A phenylalanine, set between an aspartate and a proline in a loop, marked this site on the SnoaL-like protein from Actinomycetospora. Neighbouring helices completed the surface facing a 64-residue helical minibinder. All structures and outcomes were computed, and none was measured by experiment.

Target sequence: MATPISLDLTADDRLAIEAALADFAAGIDENDPMILGPVFTADATLDFGPAARAMGIDFPVLEGRQGILDGVAASVGPMDTLHLATNVRVLHAEGDGLRVTASVNAIHHPRGVRDRHCTMHNRYDMTFVRSDAAWRMSRLVIENRFWSGDPQVMLGA

Starting binder: MKTFSEKQLEAVRGVLGNFPSREERKAYIRFKIRLIKASAKSSGEPKEIVEEAIRELEELLKQQ

Co-folded model of the target and the binder:
């Protein structure tokens, strides 16, 4: 039986987790690996697969901080994006970390294009661990609730 | 045991049916090539093996 909010987290811990999500969004949208990299642990994984499959696309699990940075730069870097993260919930302890979920609206346009887009309304399922005096993601799984626009935008077409 | 190239081709072929137009299929194959190129340094695969996968995907692209 899971206890929904049984963790003895400080208010500062909870704010730090929210700040890490804000840094994820900024790192992506500003195409800045110096902001994005520290969000993750060195051995983290990012799995966009579930969300990609909702649009009929296959996407490999990105493994390791550098693999995440390289994959994000290749897939998202060519676009104009805006990621809005909200509804952050700390669910329970899981191993040596915390399971955290959020709603993330992810708006994508080809660079400089306003009349074509792919907007995804996603759920992030994450593990946060305490690493080097900070809360960092060790696992990110991106699920899709629904999307609108043109999925071809996600392919950089 | 499947090679790196065989795994990449199987993954692509597994989803090409989702793209009814020739141009959509080409866009997906180009996307996969771009991802493989971007991950080459961090992938742990020898350069020649990565280049083989890219060549085979480029051939698949021409066949569309």
């Amino acid at each position: 039986m899971a206890t929904p909010i049984s963790l003895d987290l400080t208010a500062d811990d909870r704010l730090a987790i929210e700040a890490a999500l804000a840094d994820f969004a900024a790192g992506i949208d500003e195409n800045d690996p110096m902001i994005l990299g520290p969000v993750f642990t060195a051995d983290a994984t990012l799995d966009f697969g579930p969300a990609a499959r909702a649009m009929g696309i296959d996407f490999p699990v990105l493994e390791g901080r550098q693999g995440i940075l390289d994959g994000v730069a290749a897939s998202v870097g060519p676009m104009d994006t805006l990621h809005l993260a909200t509804n952050v919930r700390v669910l329970h302890a899981e191993g040596d970390g915390l399971r955290v979920t959020a709603s993330v609206n992810a708006i994508h346009h080809p660079r400089g294009v306003r009349d074509r887009h792919c907007t995804m309304h996603n759920r992030y399922d994450m593990t946060f661990v305490r690493s080097d005096a900070a809360w960092r993601m060790s696992r990110l799984v991106i699920e899709n609730r629904f999307w609108s626009g043109d999925p071809q935008v996600m392919l950089g077409a | 045991m499947k090679t790196f190239s065989e795994k990449q081709l199987e993954a692509v072929r597994g989803v090409l049916g989702n793209f009814p137009s020739r141009e959509e299929r080409k866009a997906y194959i180009r996307f996969k090539i771009r991802l493989i190129k971007a991950s080459a340094k961090s992938s742990g695969e020898p350069k020649e093996i990565v280049e083989e996968a890219i060549r085979e995907l480029e051939e698949l692209l021409k066949q569309q």

Below, residues numbered 56 or higher belong to the target, and lower numbers refer to the binder. Initially, binder helix 2 made most of the contacts: Tyr28, Phe31 and Leu35 lay along the target's Ile57–Pro60 loop, with polar residues on either side. Each design was compared with the parent sequence, the best found up to that point.

The changes p.Glu24Ile, p.Phe31Met and p.Leu35Arg severely compromised predicted affinity. On helix 2, Glu24 had rested against target Gln152, Phe31 against Phe59 and Leu155, and Leu35 against Phe59 and Pro60. No reliable complex emerged. Losing a ring and placing a charge beside nonpolar residues were both plausible causes.

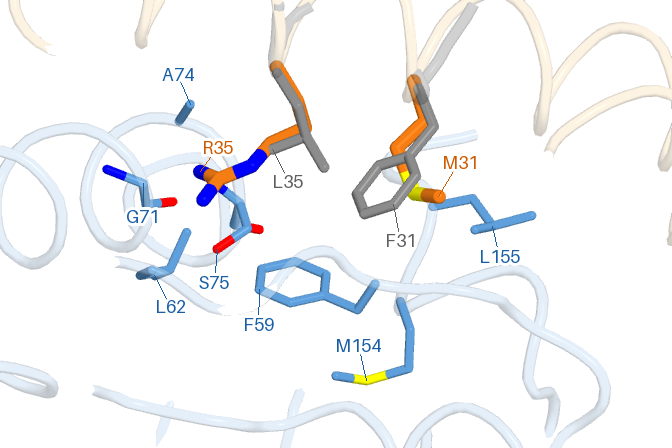
Changes p.Phe31Met and p.Leu35Arg overlaid on the parent pose near target Phe59 and Leu155, with old side chains gray, new ones orange and target residues blue. These views use one predicted model apiece and draw its polar contacts as dashes; only those that persist from model to model count as bonds in the text.

The model suggested that p.Val15Asn, p.Ala27Ser and p.Arg34Tyr left affinity far lower than before. Val15 (helix 1) and Ala27 (helix 2) had only grazed the target, while Arg34 had hydrogen-bonded to the backbone of Ala74 and Leu155. Tyrosine may have been unable to replace that long, flexible donor, but the placement was too uncertain to tell.

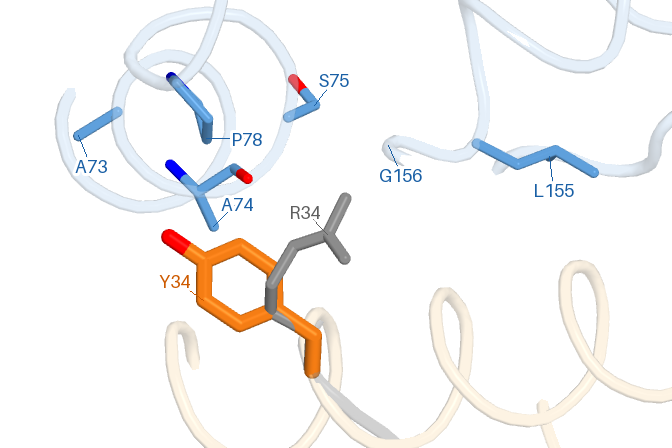
Change p.Arg34Tyr overlaid on the parent pose near target Ala74 and Leu155.

The p.Leu35Ile design was predicted to bind about as well as the parent. The branched isoleucine kept target Phe59 and Pro60 and also reached Ala74 and Ser75, while binder loop residue Phe19 met Ile57. The extra contacts brought no clear benefit, and the change was set aside.

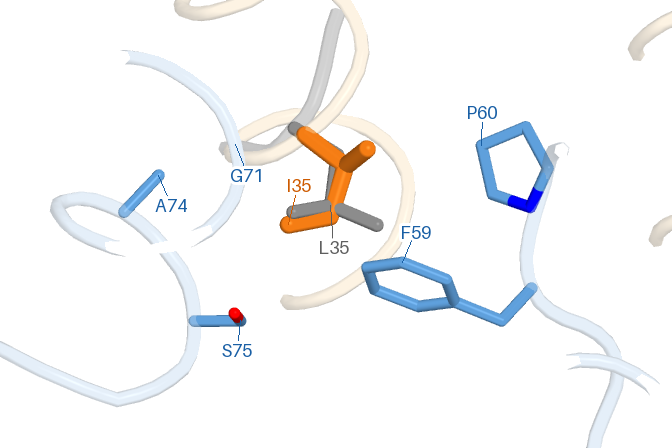
Change p.Leu35Ile beside target Phe59, Pro60, Ala74 and Ser75.

The binder bearing p.Gln8Met performed like the parent in the calculation. Neither side chain at this helix 1 position held a steady target contact, although Tyr28 lost its hydrogen bond to the Asp58 backbone. The parent stayed.

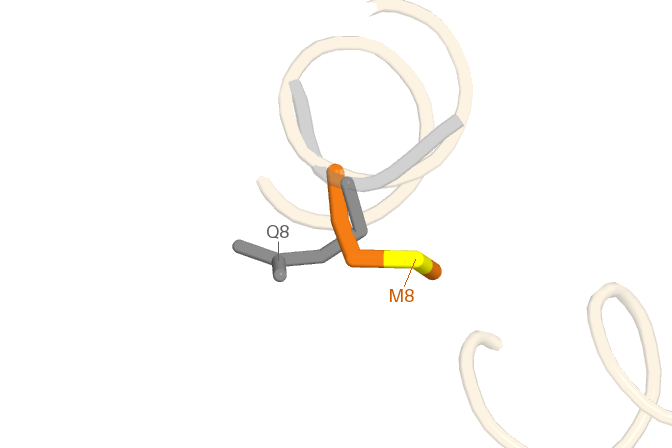
Change p.Gln8Met, with no target residue near enough to draw.

With p.Glu24Asp and p.Leu35Lys in place, expected binding was much worse. The binder could not be placed with confidence. The shorter aspartate may have fallen short of target Gln152, and lysine brought a charge to where leucine had covered Phe59 and Pro60.

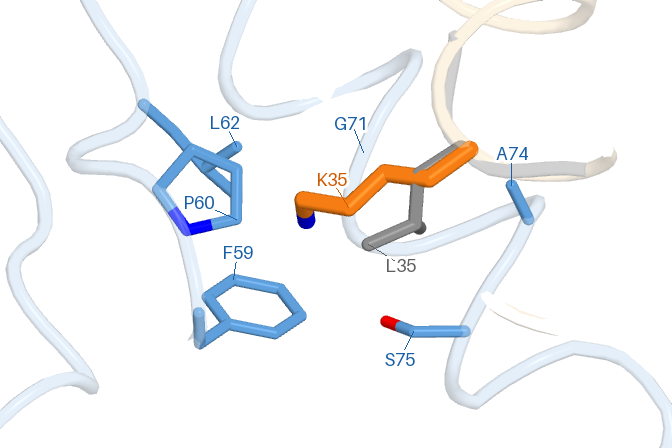
Change p.Leu35Lys overlaid on the parent pose near target Phe59 and Pro60.

The pair p.Ser39Tyr and p.Glu48Asp reduced predicted affinity. On helix 2, tyrosine reached target Pro60 and Leu62 where serine had made no lasting contact, and Phe19 gained Leu155. Position 48, on helix 3, stayed off the interface. These contacts did not explain the decline.

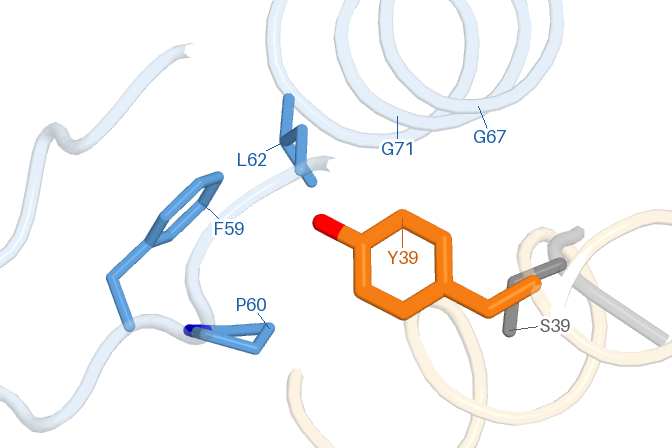
Change p.Ser39Tyr beside target Pro60 and Leu62.

According to the model, p.Leu35Ser and p.Ser42Asn left affinity far lower. No dependable pose was found. Serine removed most of the nonpolar bulk facing target Phe59 and Pro60, and asparagine may have disturbed the hydrogen bond that Ser42, further along helix 2, had made to Asp70.

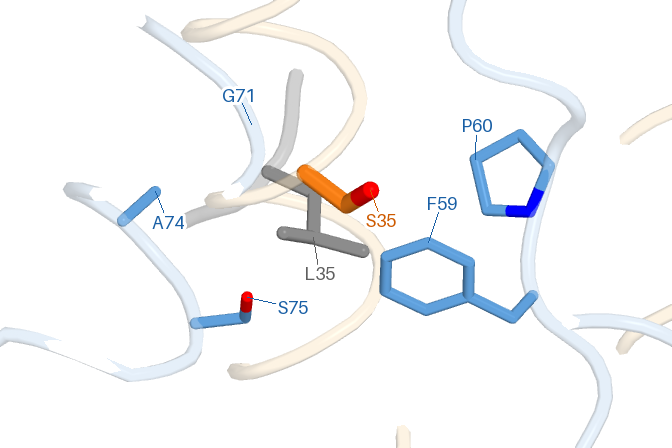
Change p.Leu35Ser near target Phe59 and Pro60.

The design with p.Ala11Ser and p.Leu35Ile was a better predicted binder than the parent. On helix 1, Ala11 had only brushed target Asp58, whereas the serine hydroxyl hydrogen-bonded to it. Ile35 again extended to Ala74 and Ser75, and Val15 and Phe19 settled against Ile57. Since isoleucine alone had been neutral, the serine probably mattered, by itself or in combination. Both changes were carried forward.

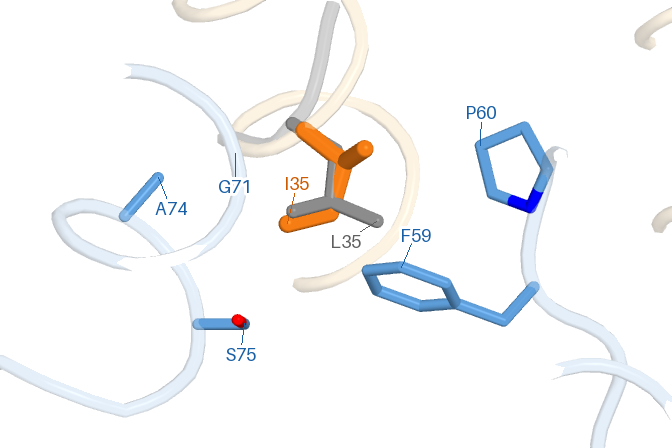
Change p.Leu35Ile among target Phe59, Pro60, Ala74 and Ser75.

The binder bearing p.Leu16Ile, p.Ile35Ala and p.Ala38Val fell far short of the new parent in the calculation. Its position on the target was unresolved. Leu16, on helix 1, had made no steady contact. Alanine presumably left a gap at target Phe59, while valine may have crowded Asp70 and Ala74, which Ala38 had just skimmed from helix 2.

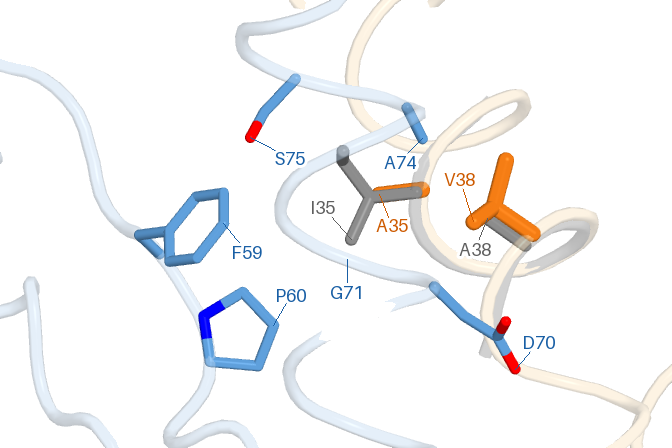
Changes p.Ile35Ala and p.Ala38Val overlaid on the parent pose near target Phe59, Asp70 and Ala74.

With p.Glu24Asp and p.Ala38Leu, expected binding was much weaker. Again no trustworthy complex formed. A larger residue at 38 may not have fitted against target Asp70 and Ala74, but the shortened side chain facing Gln152 could also have been responsible.

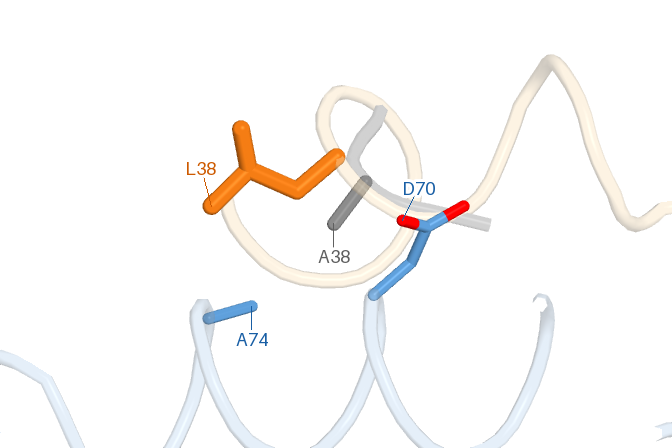
Change p.Ala38Leu near target Asp70 and Ala74.

The single change p.Ser39Gln boosted predicted affinity. Where serine had made no steady contact, glutamine lay against target Leu62 and hydrogen-bonded to the Gly67 backbone. Its length and amide tip apparently suited a main chain that glycine leaves accessible. This design became the parent sequence.

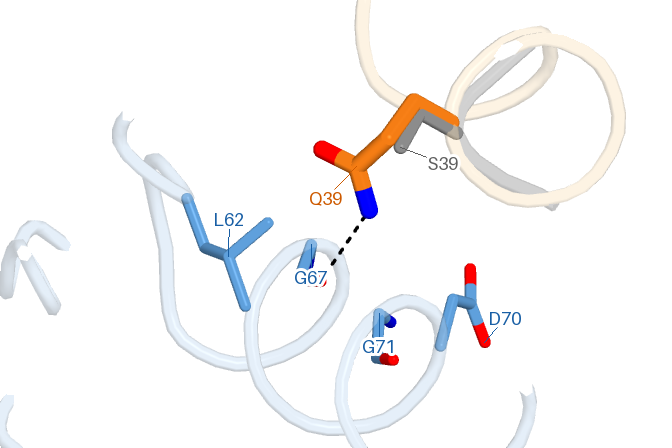
Change p.Ser39Gln beside target Leu62 and Gly67.

The model put affinity far lower with p.Arg30Lys, p.Phe31Leu and p.Ile35Leu. Position 30 stayed off the interface. Leu31 kept target Ser75 but lost Phe59 and Leu155, and Leu35 gave up Ala74 and Ser75. Ala27 and Ala38 gained contacts, while Val15 lost Ile57. Because leucine and isoleucine at 35 had earlier been comparable, the missing ring at 31 was the likeliest cause.

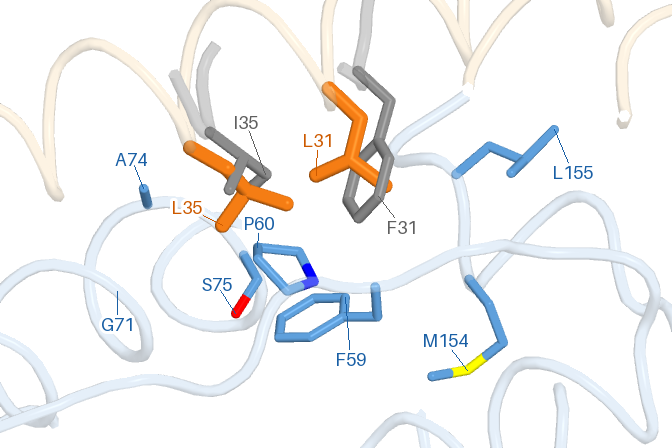
Changes p.Ile35Leu and p.Phe31Leu beside target Phe59, Ser75 and Leu155.

The design with p.Tyr28Lys and p.Gln39Asn was a worse predicted binder than the parent. Lys28 retained target Leu155 and bonded to the Gly56 backbone, but gave up tyrosine's contact with Ile57 and its bond to the Asp58 backbone. The shorter Asn39 held Gly67 but lost Leu62. Although helix 1 found new contacts along the target loop, Asn18 lost its bond to Gly56 and Phe19 left Ile57. Reduced nonpolar coverage may have outweighed the gains.

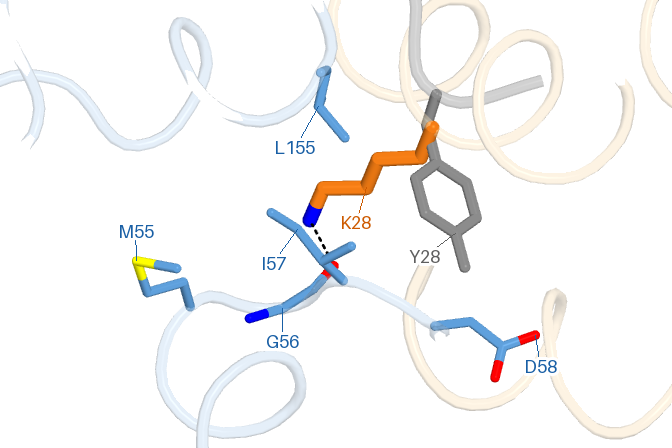
Change p.Tyr28Lys beside target Gly56, Ile57, Asp58 and Leu155.

In the calculation, the binder bearing p.Phe19Leu, p.Arg34Asp and p.Ala38Val greatly underperformed the parent. No credible pose remained. The design removed a ring from target Ile57, replaced the hydrogen-bond donor to the Ala74 backbone with an acid, and added bulk near Asp70. Any of these could have contributed.

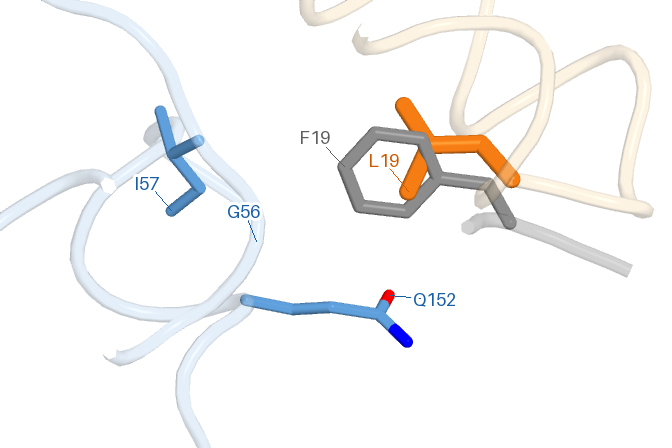
Change p.Phe19Leu near target Gly56, Ile57 and Gln152.

With p.Gln8Met, p.Ser42His and p.Arg55Lys, expected binding was about the same. Ser42 by now only grazed target Gly67, whereas histidine lay against Gln66, Gly67 and Asp70 and hydrogen-bonded to Asp70. Binder Lys41 formed a salt bridge with that aspartate, but Val15 lost Ile57. Positions 8 and 55 (helix 3) made no steady contact. The parent was retained.

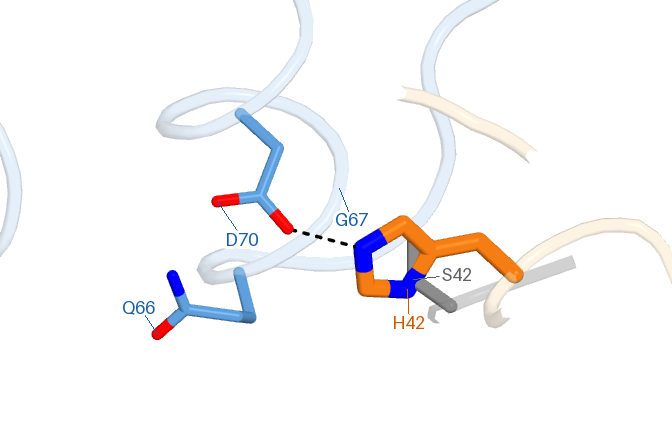
Change p.Ser42His beside target Gln66, Gly67 and Asp70.

The changes p.Ser11Ala and p.Phe31Pro sharply lowered predicted affinity. The model could not settle on a complex. Alanine removed the hydroxyl bonded to target Asp58. Proline removed the ring touching Phe59, Ser75 and Leu155 and, lacking a backbone amide hydrogen, probably distorted helix 2.

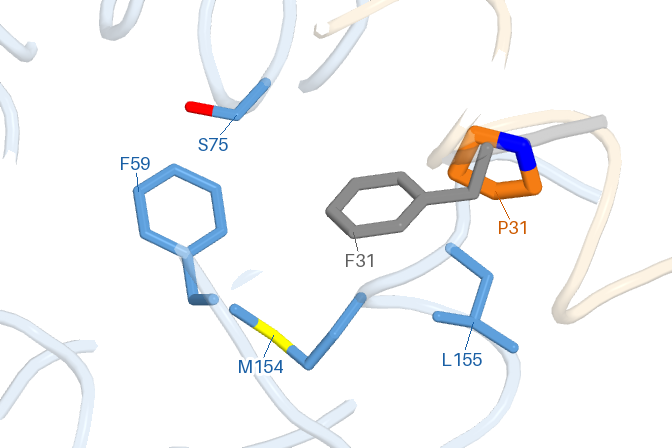
Change p.Phe31Pro overlaid on the parent pose near target Phe59, Ser75 and Leu155.

The model suggested that p.Ser42His alone left affinity roughly where it was. The imidazole again hydrogen-bonded to target Asp70 and touched Gln66 and Gly67, and the Lys41 salt bridge returned. These probably solvent-exposed polar contacts may only have replaced interactions with water. The change was not kept.

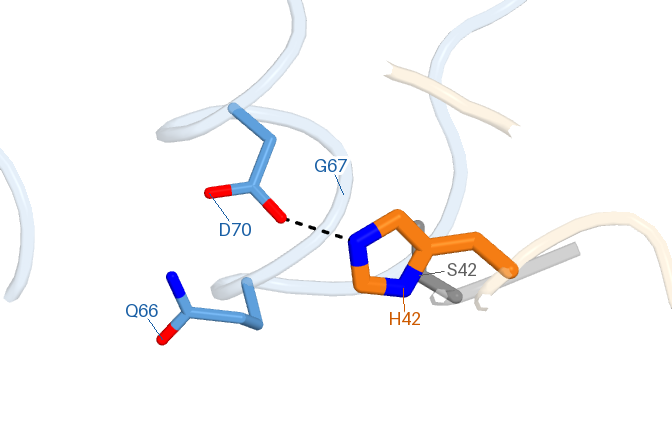
Change p.Ser42His with target Gln66, Gly67 and Asp70.

The design with p.Gln8Met, p.Lys32Ala and p.Ser42His was a better predicted binder than the parent. Met8 now lay against target Phe59 and Pro60, and His42 hydrogen-bonded to Gln66 and Asp70. On helix 1, Phe4 gained Pro60 and Leu62 and Lys7 gained Pro60, which Ile35 relinquished. Neither lysine nor alanine at 32, on helix 2, made steady target contact. Removing the lysine may have let helix 1 approach, since Met8 and His42 had been neutral without it, but p.Lys32Ala was never tested alone. All three changes were kept.

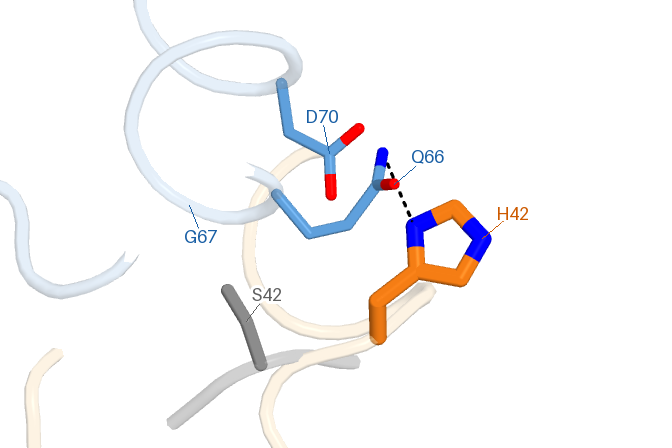
Change p.Ser42His next to target Gln66, Gly67 and Asp70.

That design was the best overall, with a confidently modelled interface and far better predicted binding than the start. It carried p.Gln8Met, p.Ala11Ser, p.Lys32Ala, p.Leu35Ile, p.Ser39Gln and p.Ser42His.

Final binder: MKTFSEKMLESVRGVLGNFPSREERKAYIRFAIRIIKAQAKHSGEPKEIVEEAIRELEELLKQQ

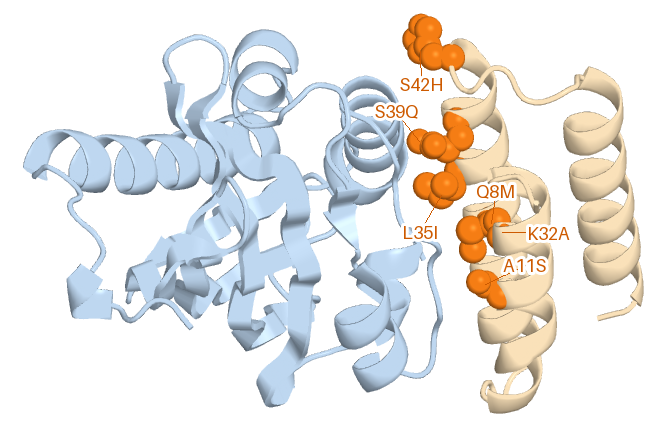
The final complex, with the target pale blue, the binder pale orange and side chains differing from the start as orange spheres.

For this target, the predictions favored nonpolar cover over Ile57, Phe59, Pro60 and Leu155, supplied by aromatic rings at binder positions 19, 28 and 31, isoleucine or leucine at 35, and Phe4, Met8 and Val15 from helix 1, with alanine at 32. Around that core, they favored hydrogen-bonding side chains: Ser11 for target Asp58, Asn18 for the Gly56 backbone, Arg34 for the Ala74 backbone and Gln39 for the Gly67 backbone. Glutamine at 39 was the only change shown to help alone, while histidine at 42 and methionine at 8 appeared in an improved design only in combination. The predictions disfavored designs with charged or small residues at 35, non-aromatic residues at 28 or 31, anything larger than alanine at 38, or replacements for Glu24 or Arg34, although each was tested only alongside other changes.